# Fitting a nanobody to the helices of ZapA

The bacterial cell division protein ZapA poses a problem of mixed chemistry. Its helices set arginines and glutamates right beside hydrophobic side chains, so a binder must cover greasy patches without leaving nearby charges buried and unpaired. Here the binder is a nanobody. All structures and effects below come from a structural model and remain unverified predictions.

ZapA sequence: MTLDVSILGRDYRVACRESERAELLEAVQFVDRRMREIRDSGKVNGAERIAVMAGLNIAHELLRSKSGNGSAAAAASFDTSAIQRRISAMQSAIDRAMAEQDKLF

Starting nanobody: QVQLVESGGGLVQPGGSLRLSCAASGFSFDVYSFYWVRQAPGKGPEWLSHMFALGNGAKYTDSVKGRFTISRDNAKNTLYLQMNSLKPDDTAVYYCVAELNPFLDDYYWGQGTQVTVSS

A model of the two together, with the target as the first chain:
């Protein structure tokens, strides 16, 4: 059986079993939406680069989801240092804005 | 354009429960991973939980495992944190964080909601 799908504005014909149709459509919609979000971020130009980044992103998420459930392994898998850096950067930006503008809630 | 708005914080007694909500708009909610992060007074930020975009997988830091549950409702574009058996040490500002692509530093942060656990 074949299914006609659209991903980032391009048409594809994909072979599938009837029992797999719903799952394939869900995958197509997810990939299409992920690629549109990456395109709209403005950091990656061109459909090929957007597709590669989407693939890398999906593979990375899969590998993170499969890492061990132990506390030490989970912490290492999520790289708490990177999260700490990003939170610290957000806090610094807020502090700088408040010091410059003297804003109160 | 992109917004994350946390709600459901408040004052609660030790042993109590709260459910935090994070309402999202301006992006395709279902393709984002999400985190709950908290910052207690005088302490650095602490990662609590991660909800993956693919599947219903979630991970937790040890201090909240078994007490907190992250969930998402893609139809309502809302992320939740169910917090049970609350302790005074859980007192903090709680942030919702959306992650599209960590390799591109694509993160969005909410303003936070205050949770206070005291008798």
């Amino acid at each position: 059986m074949t299914l006609d799908v659209s991903i980032l504005g391009r048409d594809y014909r994909v072979a599938c079993r009837e029992s797999e149709r719903a799952e394939l459509l869900e995958a197509v919609q997810f990939v299409d939406r992920r690629m549109r979000e990456i395109r709209d971020s403005g950091k990656v130009n061109g459909a090929e680069r957007i597709a590669v980044m989407a693939g890398l992103n999906i593979a990375h998420e899969l590998l993170r989801s499969k890492s061990g459930n132990g506390s030490a392994a989970a912490a290492a898998s999520f790289d708490t240092s990177a999260i700490q850096r990003r939170i610290s950067a957000m806090q610094s930006a807020i502090d700088r804005a408040m010091a410059e503008q003297d804003k109160l809630f | 354009q992109v917004q994350l708005v946390e709600s459901g914080g408040g004052l609660v007694q030790p042993g109590g429960s709260l459910r935090l909500s994070c309402a999202a708009s301006g992006f395709s909610f279902d393709v984002y991973s999400f985190y709950w992060v908290r910052q207690a007074p005088g302490k650095g930020p602490e990662w609590l939980s991660h909800m993956f975009a693919l599947g219903n997988g979630a991970k937790y830091t040890d201090s909240v495992k078994g007490r907190f549950t992250i969930s998402r409702d893609n139809a309502k574009n809302t992320l939740y944190l169910q917090m049970n058996s609350l302790k005074p040490d859980d007192t903090a500002v709680y942030y919702c964080v959306a992650e599209l692509n960590p390799f591109l530093d694509d993160y969005y942060w909410g303003q936070g909601t205050q949770v206070t656990v005291s008798s």

Numbering runs sequentially along each chain rather than following an antibody scheme. Every edit is to the nanobody, and each candidate is compared with the template, the best design so far.

## The CDR1 and CDR2 contacts

Asp30→Glu + Gly57→Ile gives a predicted gain and becomes the template. In CDR1, Glu30 preserves the salt bridge to ZapA's Arg33 and, being a methylene longer, also lies against that arginine. In CDR2, Ile57 touches the target's Ser65, where glycine had no steady partner. Either addition could be responsible.

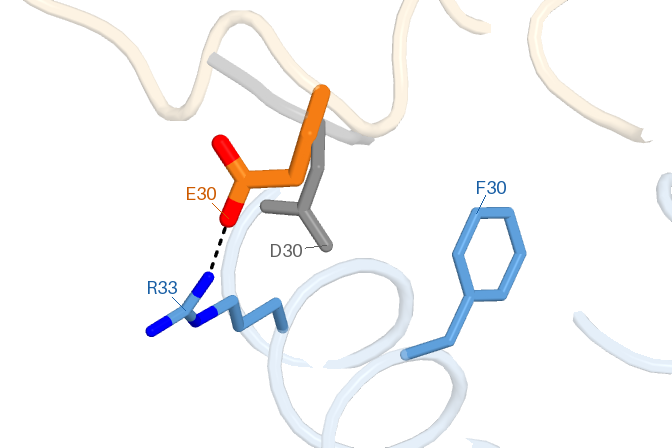
Asp30→Glu beside ZapA's Phe30 and Arg33, with the old side chain gray, the new one orange and target residues blue. Each close-up shows one of several predicted models, with close polar atoms joined by dashes; the text follows the consensus of the predictions, so the two can differ.

Ser28→Gly + Phe52→Met + Leu100→Tyr + Tyr107→Phe brings a large predicted loss, and the model cannot place the nanobody with confidence. In the template, Ser28 hydrogen-bonds to ZapA's Glu37, and Phe52 rests on its Glu61, Arg64 and Ser65. Leu100 fits against the target's Glu37 and Ile38, and Tyr107 against its Phe78. With all three CDRs altered, no one edit can be blamed.

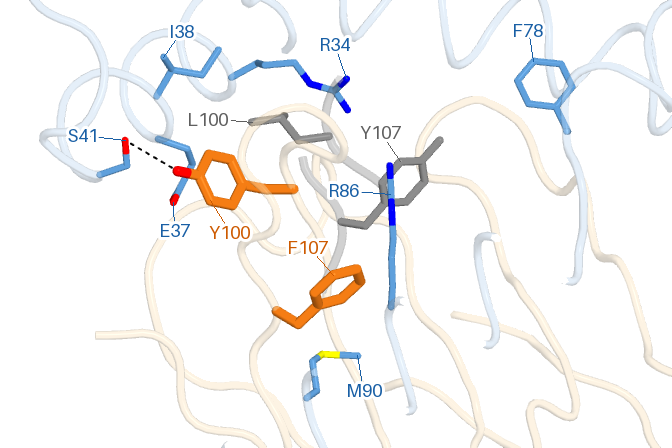
Leu100→Tyr and Tyr107→Phe, with ZapA residues including Glu37, Ile38 and Phe78.

## CDR3 and its neighbors

With Phe103→Leu + Asp106→Ile the prediction is a gain, and both edits are carried forward. Leu103 stays on ZapA's Leu56 but gives up the ring's contact with its His60. Ile106 trades a salt bridge to the target's Lys43 for packing against that lysine and Ser41, while the nanobody's Asp105 picks up a backbone hydrogen bond with the same lysine. The salt bridge seems dispensable, perhaps because exposed ion pairs compete with water.

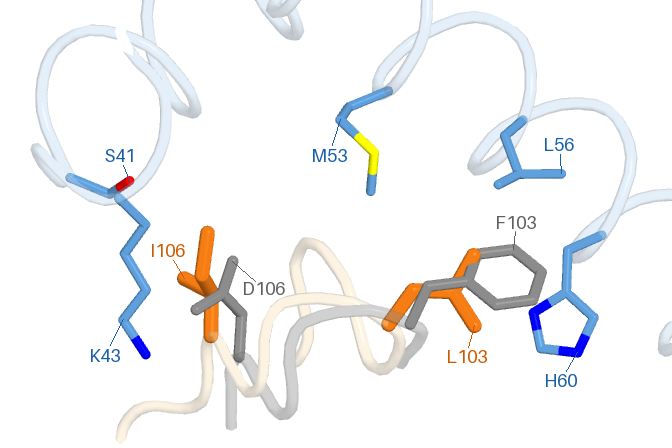
Phe103→Leu and Asp106→Ile among ZapA's Ser41, Lys43, Leu56 and His60.

Asn101→Ile produces a predicted loss. Asparagine sits against ZapA's Asn57; isoleucine keeps that contact and also reaches its Ile38 and Met53, but the nanobody's Leu104 comes away from the target's Val44. The branched side chain may disturb the loop, or the site may prefer a polar group. Extra hydrophobic contact does not pay here.

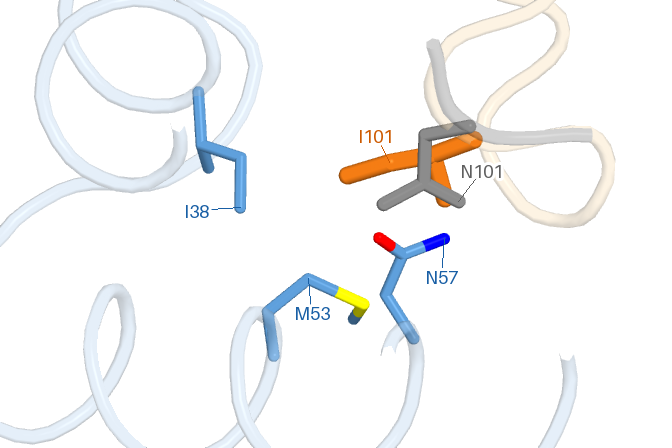
Asn101→Ile next to ZapA's Ile38, Met53 and Asn57.

A large predicted loss follows Ser28→Gly + Glu30→Ile + Tyr32→Met + Leu104→Tyr, which has no reliable docking geometry. The CDR1 edits remove the side chains that bond to ZapA's Glu37 and Arg33. Meanwhile a bulky phenol replaces the leucine lying on the target's Val44 and Met53. Lost polar partners and crowding are both plausible causes.

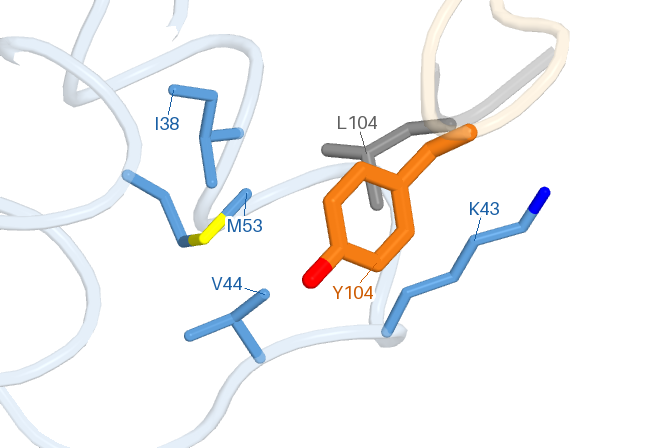
Leu104→Tyr near ZapA's Ile38, Lys43, Val44 and Met53.

Pro102→Leu yields a predicted gain and joins the template. Proline only grazes ZapA's Asn57, His60 and Arg64, whereas leucine reaches its Ala74 and Phe78. The nanobody's Tyr35 also settles onto the target's Ala74 and Ala75, and framework Gln39 bonds to the target's Gln84. Leucine probably completes a hydrophobic cluster, worth more than the CDR2-side hydrogen bonds to ZapA's Glu61 that lapse.

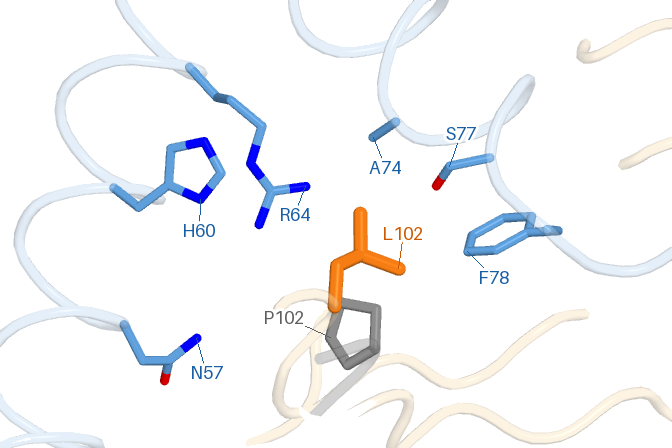
Pro102→Leu, with ZapA's His60, Arg64, Ala74 and Phe78 around it.

## The aromatic contacts and the Phe78 patch

For Ser28→Arg + Phe52→Trp + Leu54→Tyr + Tyr107→Leu, the predicted loss is large and the binding mode unresolved. Arg28 puts a positive charge near ZapA's Arg33, and larger rings replace the side chains fitted to its Glu61 and Phe30. Leu107 lacks the aromatic side chain that lay on the target's Phe78, at a position also bonded to its Asp79 backbone. Their separate costs are unknown.

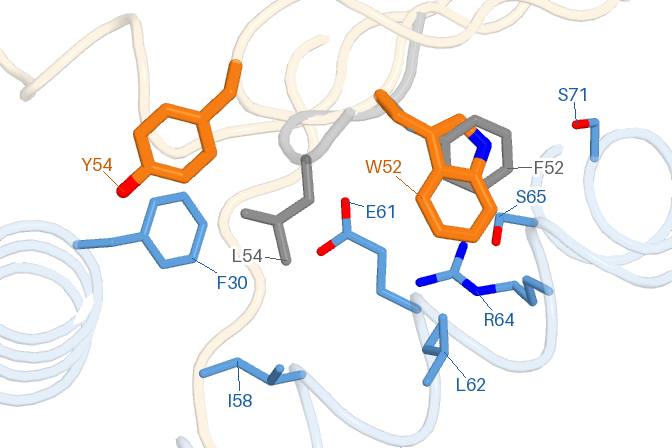
Phe52→Trp and Leu54→Tyr laid onto the template's pose, near ZapA's Phe30, Glu61, Arg64 and Ser65.

Tyr35→Lys + Leu102→Thr registers a predicted loss. Tyr35 hydrogen-bonds to ZapA's Arg64 and covers its Ala74, Ala75 and Phe78; lysine instead sets a like charge beside that arginine. Thr102 no longer reaches the target's Ala74 and Phe78. Both changes plausibly weaken the same cluster.

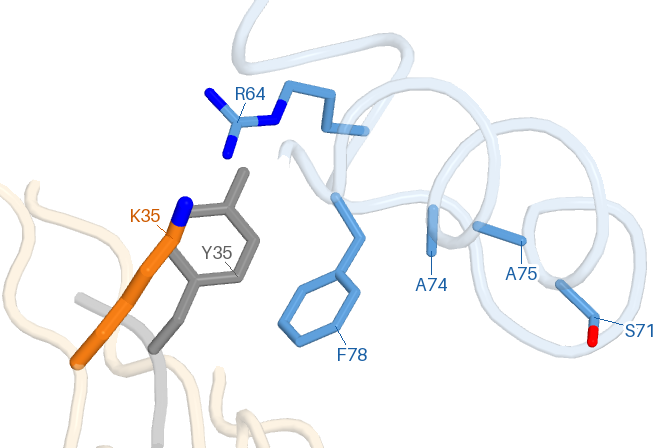
Tyr35→Lys facing ZapA's Arg64, Ala74, Ala75 and Phe78.

The model assigns Phe27→Ser + Asp105→Pro a large predicted loss. Residue 27 only brushes ZapA's Glu37 in either form, yet the nanobody's Tyr32 loses its hold on that glutamate, suggesting that Phe27 supports CDR1 from within. Pro105, which restricts the backbone and has no amide hydrogen, drops the bond to the target's Lys43. Either loop could be the source of the damage.

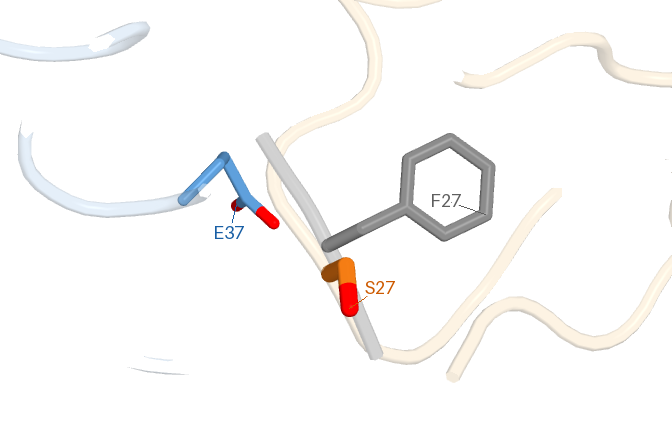
Phe27→Ser near ZapA's Glu37.

Ile57→Gly + Leu102→Ala comes out as a predicted loss. Ile57 by now scarcely meets ZapA's Ser65, so glycine sacrifices little direct contact. Ala102 falls short of the target's Ala74 and Phe78, and the contacts that Tyr35 and Gln39 gained with Leu102 disappear. Position 102 is the likelier cause, since proline, threonine and alanine all miss the patch that leucine reaches.

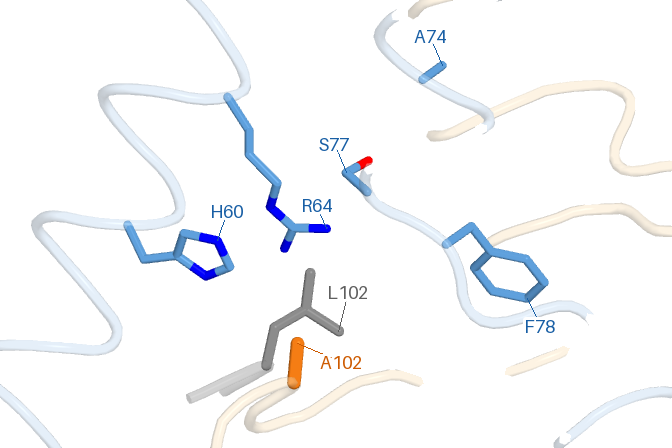
Leu102→Ala, with ZapA's His60, Arg64, Ala74 and Phe78.

## CDR2 and the flanking loops

Gly55→Leu leaves the prediction essentially unchanged and is not kept. Neither residue has a steady partner on ZapA, so the added bulk presumably faces solvent. A hydrogen bond appears between the nanobody's Ser33 and the target's Glu61, without evident benefit.

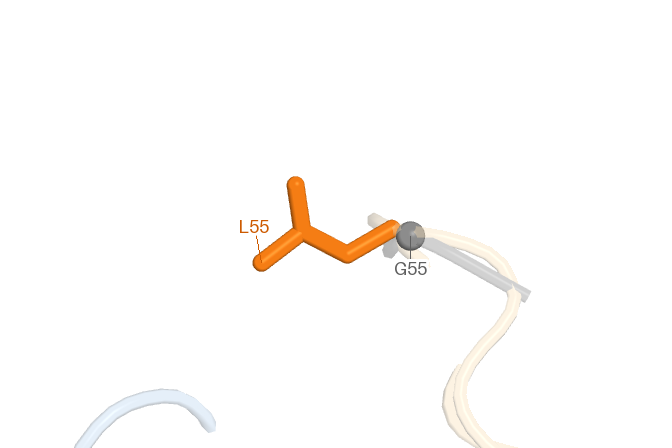
Gly55→Leu, with no target residue close enough to be drawn.

On its own, Lys59→Asp causes a large predicted loss. The lysine donates hydrogen bonds to the backbone of ZapA's Ser65 and Ser67. Aspartate is shorter, cannot donate to carbonyls, and only skims the target's Asn69 and Gly70. The nanobody shifts, and its Tyr35 and Gln39 lose contacts, so Lys59 appears to help set the whole orientation.

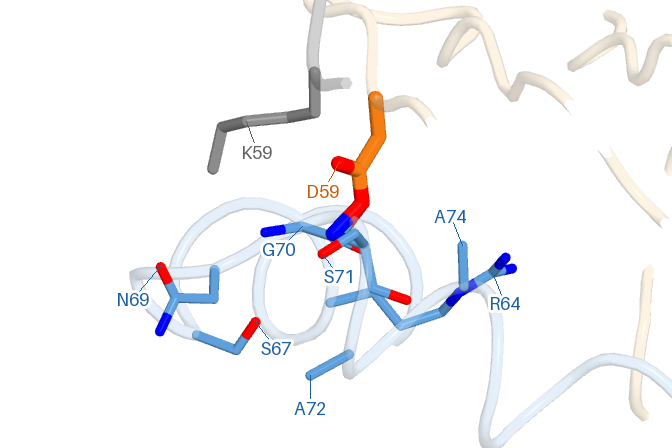
Lys59→Asp near ZapA's Ser67, Asn69 and Gly70.

Tyr35→Lys + Asp105→Asn also incurs a large predicted loss. Lys35 again replaces a hydrogen bond and ring packing with a like charge near ZapA's Arg64. The binder moves, and framework Trp47 leaves the target's Ser71 and Ala72. Asn105 retains the backbone bond to ZapA's Lys43, which points toward Lys35, although losing the negative charge at 105 may contribute.

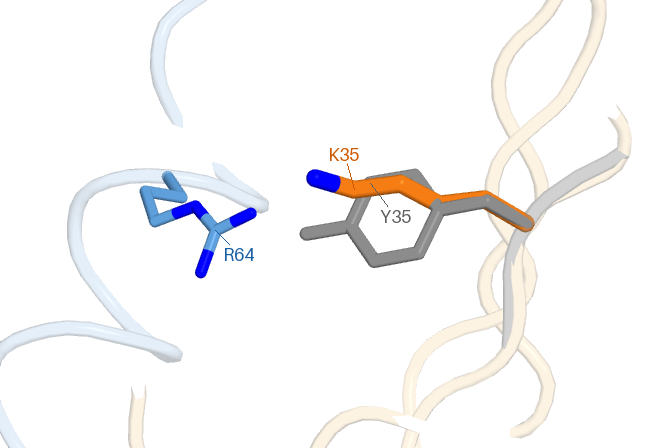
Tyr35→Lys beside ZapA's Arg64, with the old binder laid onto the new pose.

Leu54→Ile is predicted to be about neutral, so the template stands. Both isomers lie on ZapA's Phe30, and isoleucine adds packing and a backbone hydrogen bond with its Glu61. Either aliphatic shape seems adequate.

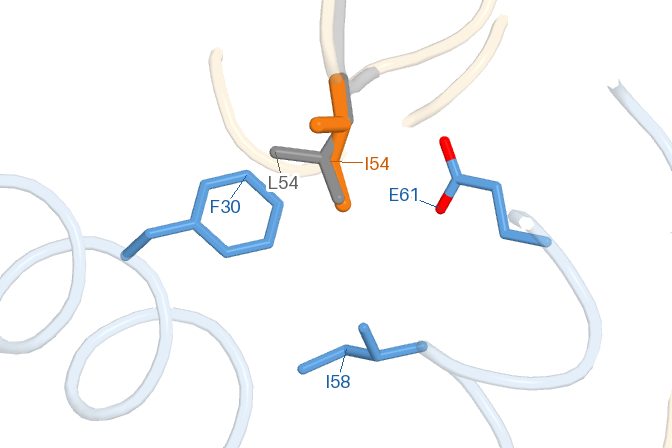
Leu54→Ile among ZapA's Phe30, Ile58 and Glu61.

## The charges around Lys43 and Arg33

The outcome for Asp105→Gly + Ile106→Asp is a large predicted loss. Asp106 restores the salt bridge to ZapA's Lys43 but gives up contact with its Ser41, and Gly105 loses the backbone bond to that lysine. The nanobody repositions, pulling its Tyr35 off the target's Ala75 and Phe78. Earlier templates accommodate Asp106, so a loop loosened by glycine may be part of the cost.

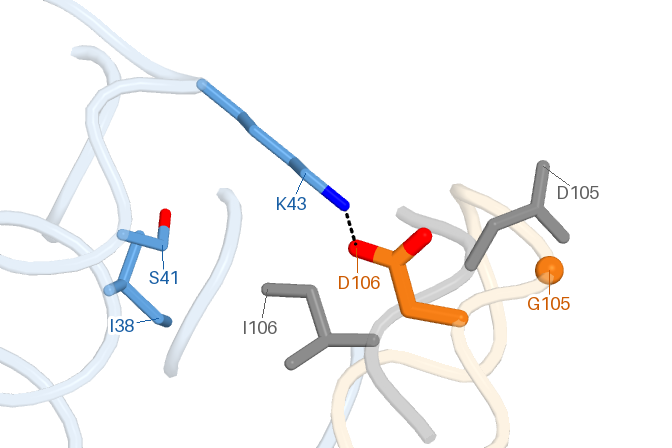
Asp105→Gly and Ile106→Asp near ZapA's Ile38, Ser41 and Lys43.

Ser28→Asp + Asn56→Gly + Ala58→Thr + Asn101→Asp delivers a predicted gain and becomes the template. Asp28 forms a salt bridge with ZapA's Arg33 and keeps the backbone bond to its Glu37, though serine's side-chain bond gives way to a nearby like charge. Positions 56 and 58 have no steady target contact before or after, and Asp101 sits on ZapA's Asn57 as asparagine did. The new ion pair is an attractive explanation, but no candidate isolates it.

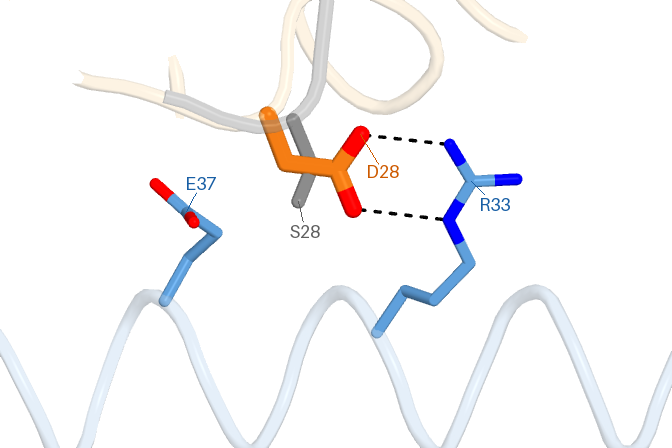
Ser28→Asp beside ZapA's Arg33 and Glu37.

## The whole interface

This template is the best design overall, with a confidently modelled interface and a large predicted gain over the start. It carries Asp28, Glu30, Gly56, Ile57, Thr58, Asp101, Leu102, Leu103 and Ile106.

Final nanobody: QVQLVESGGGLVQPGGSLRLSCAASGFDFEVYSFYWVRQAPGKGPEWLSHMFALGGITKYTDSVKGRFTISRDNAKNTLYLQMNSLKPDDTAVYYCVAELDLLLDIYYWGQGTQVTVSS

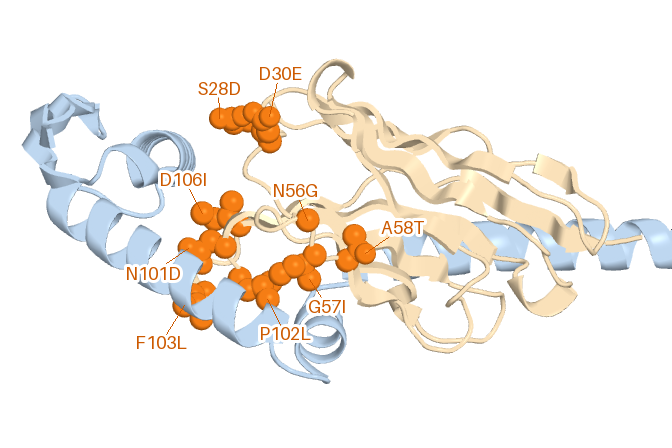
The final complex, with ZapA pale blue, the nanobody pale orange and side chains that differ from the start as orange spheres.

The predictions favor a binder that covers ZapA's Ala74 and Phe78 with a leucine-sized side chain at 102, alongside Tyr35, which also bonds to the target's Arg64. They favor a long hydrogen-bond donor at 59 for the backbone around ZapA's Ser65. Evidence from combined edits supports acids at 28 and 30 facing its Arg33, Tyr32 on its Glu37, and aliphatic residues at 103 and 106. The binder's Phe27, Phe52, Leu100, Leu104, Asp105 and Tyr107 are best retained, though none is tested alone.

The changes to avoid are a positive charge at 35, an acid at 59, small residues at 102, and probably proline or glycine at 105. Hydrophobic bulk is predicted to help only where it fits: leucine at 55 adds nothing, and isoleucine at 101 does worse than asparagine despite touching more of ZapA.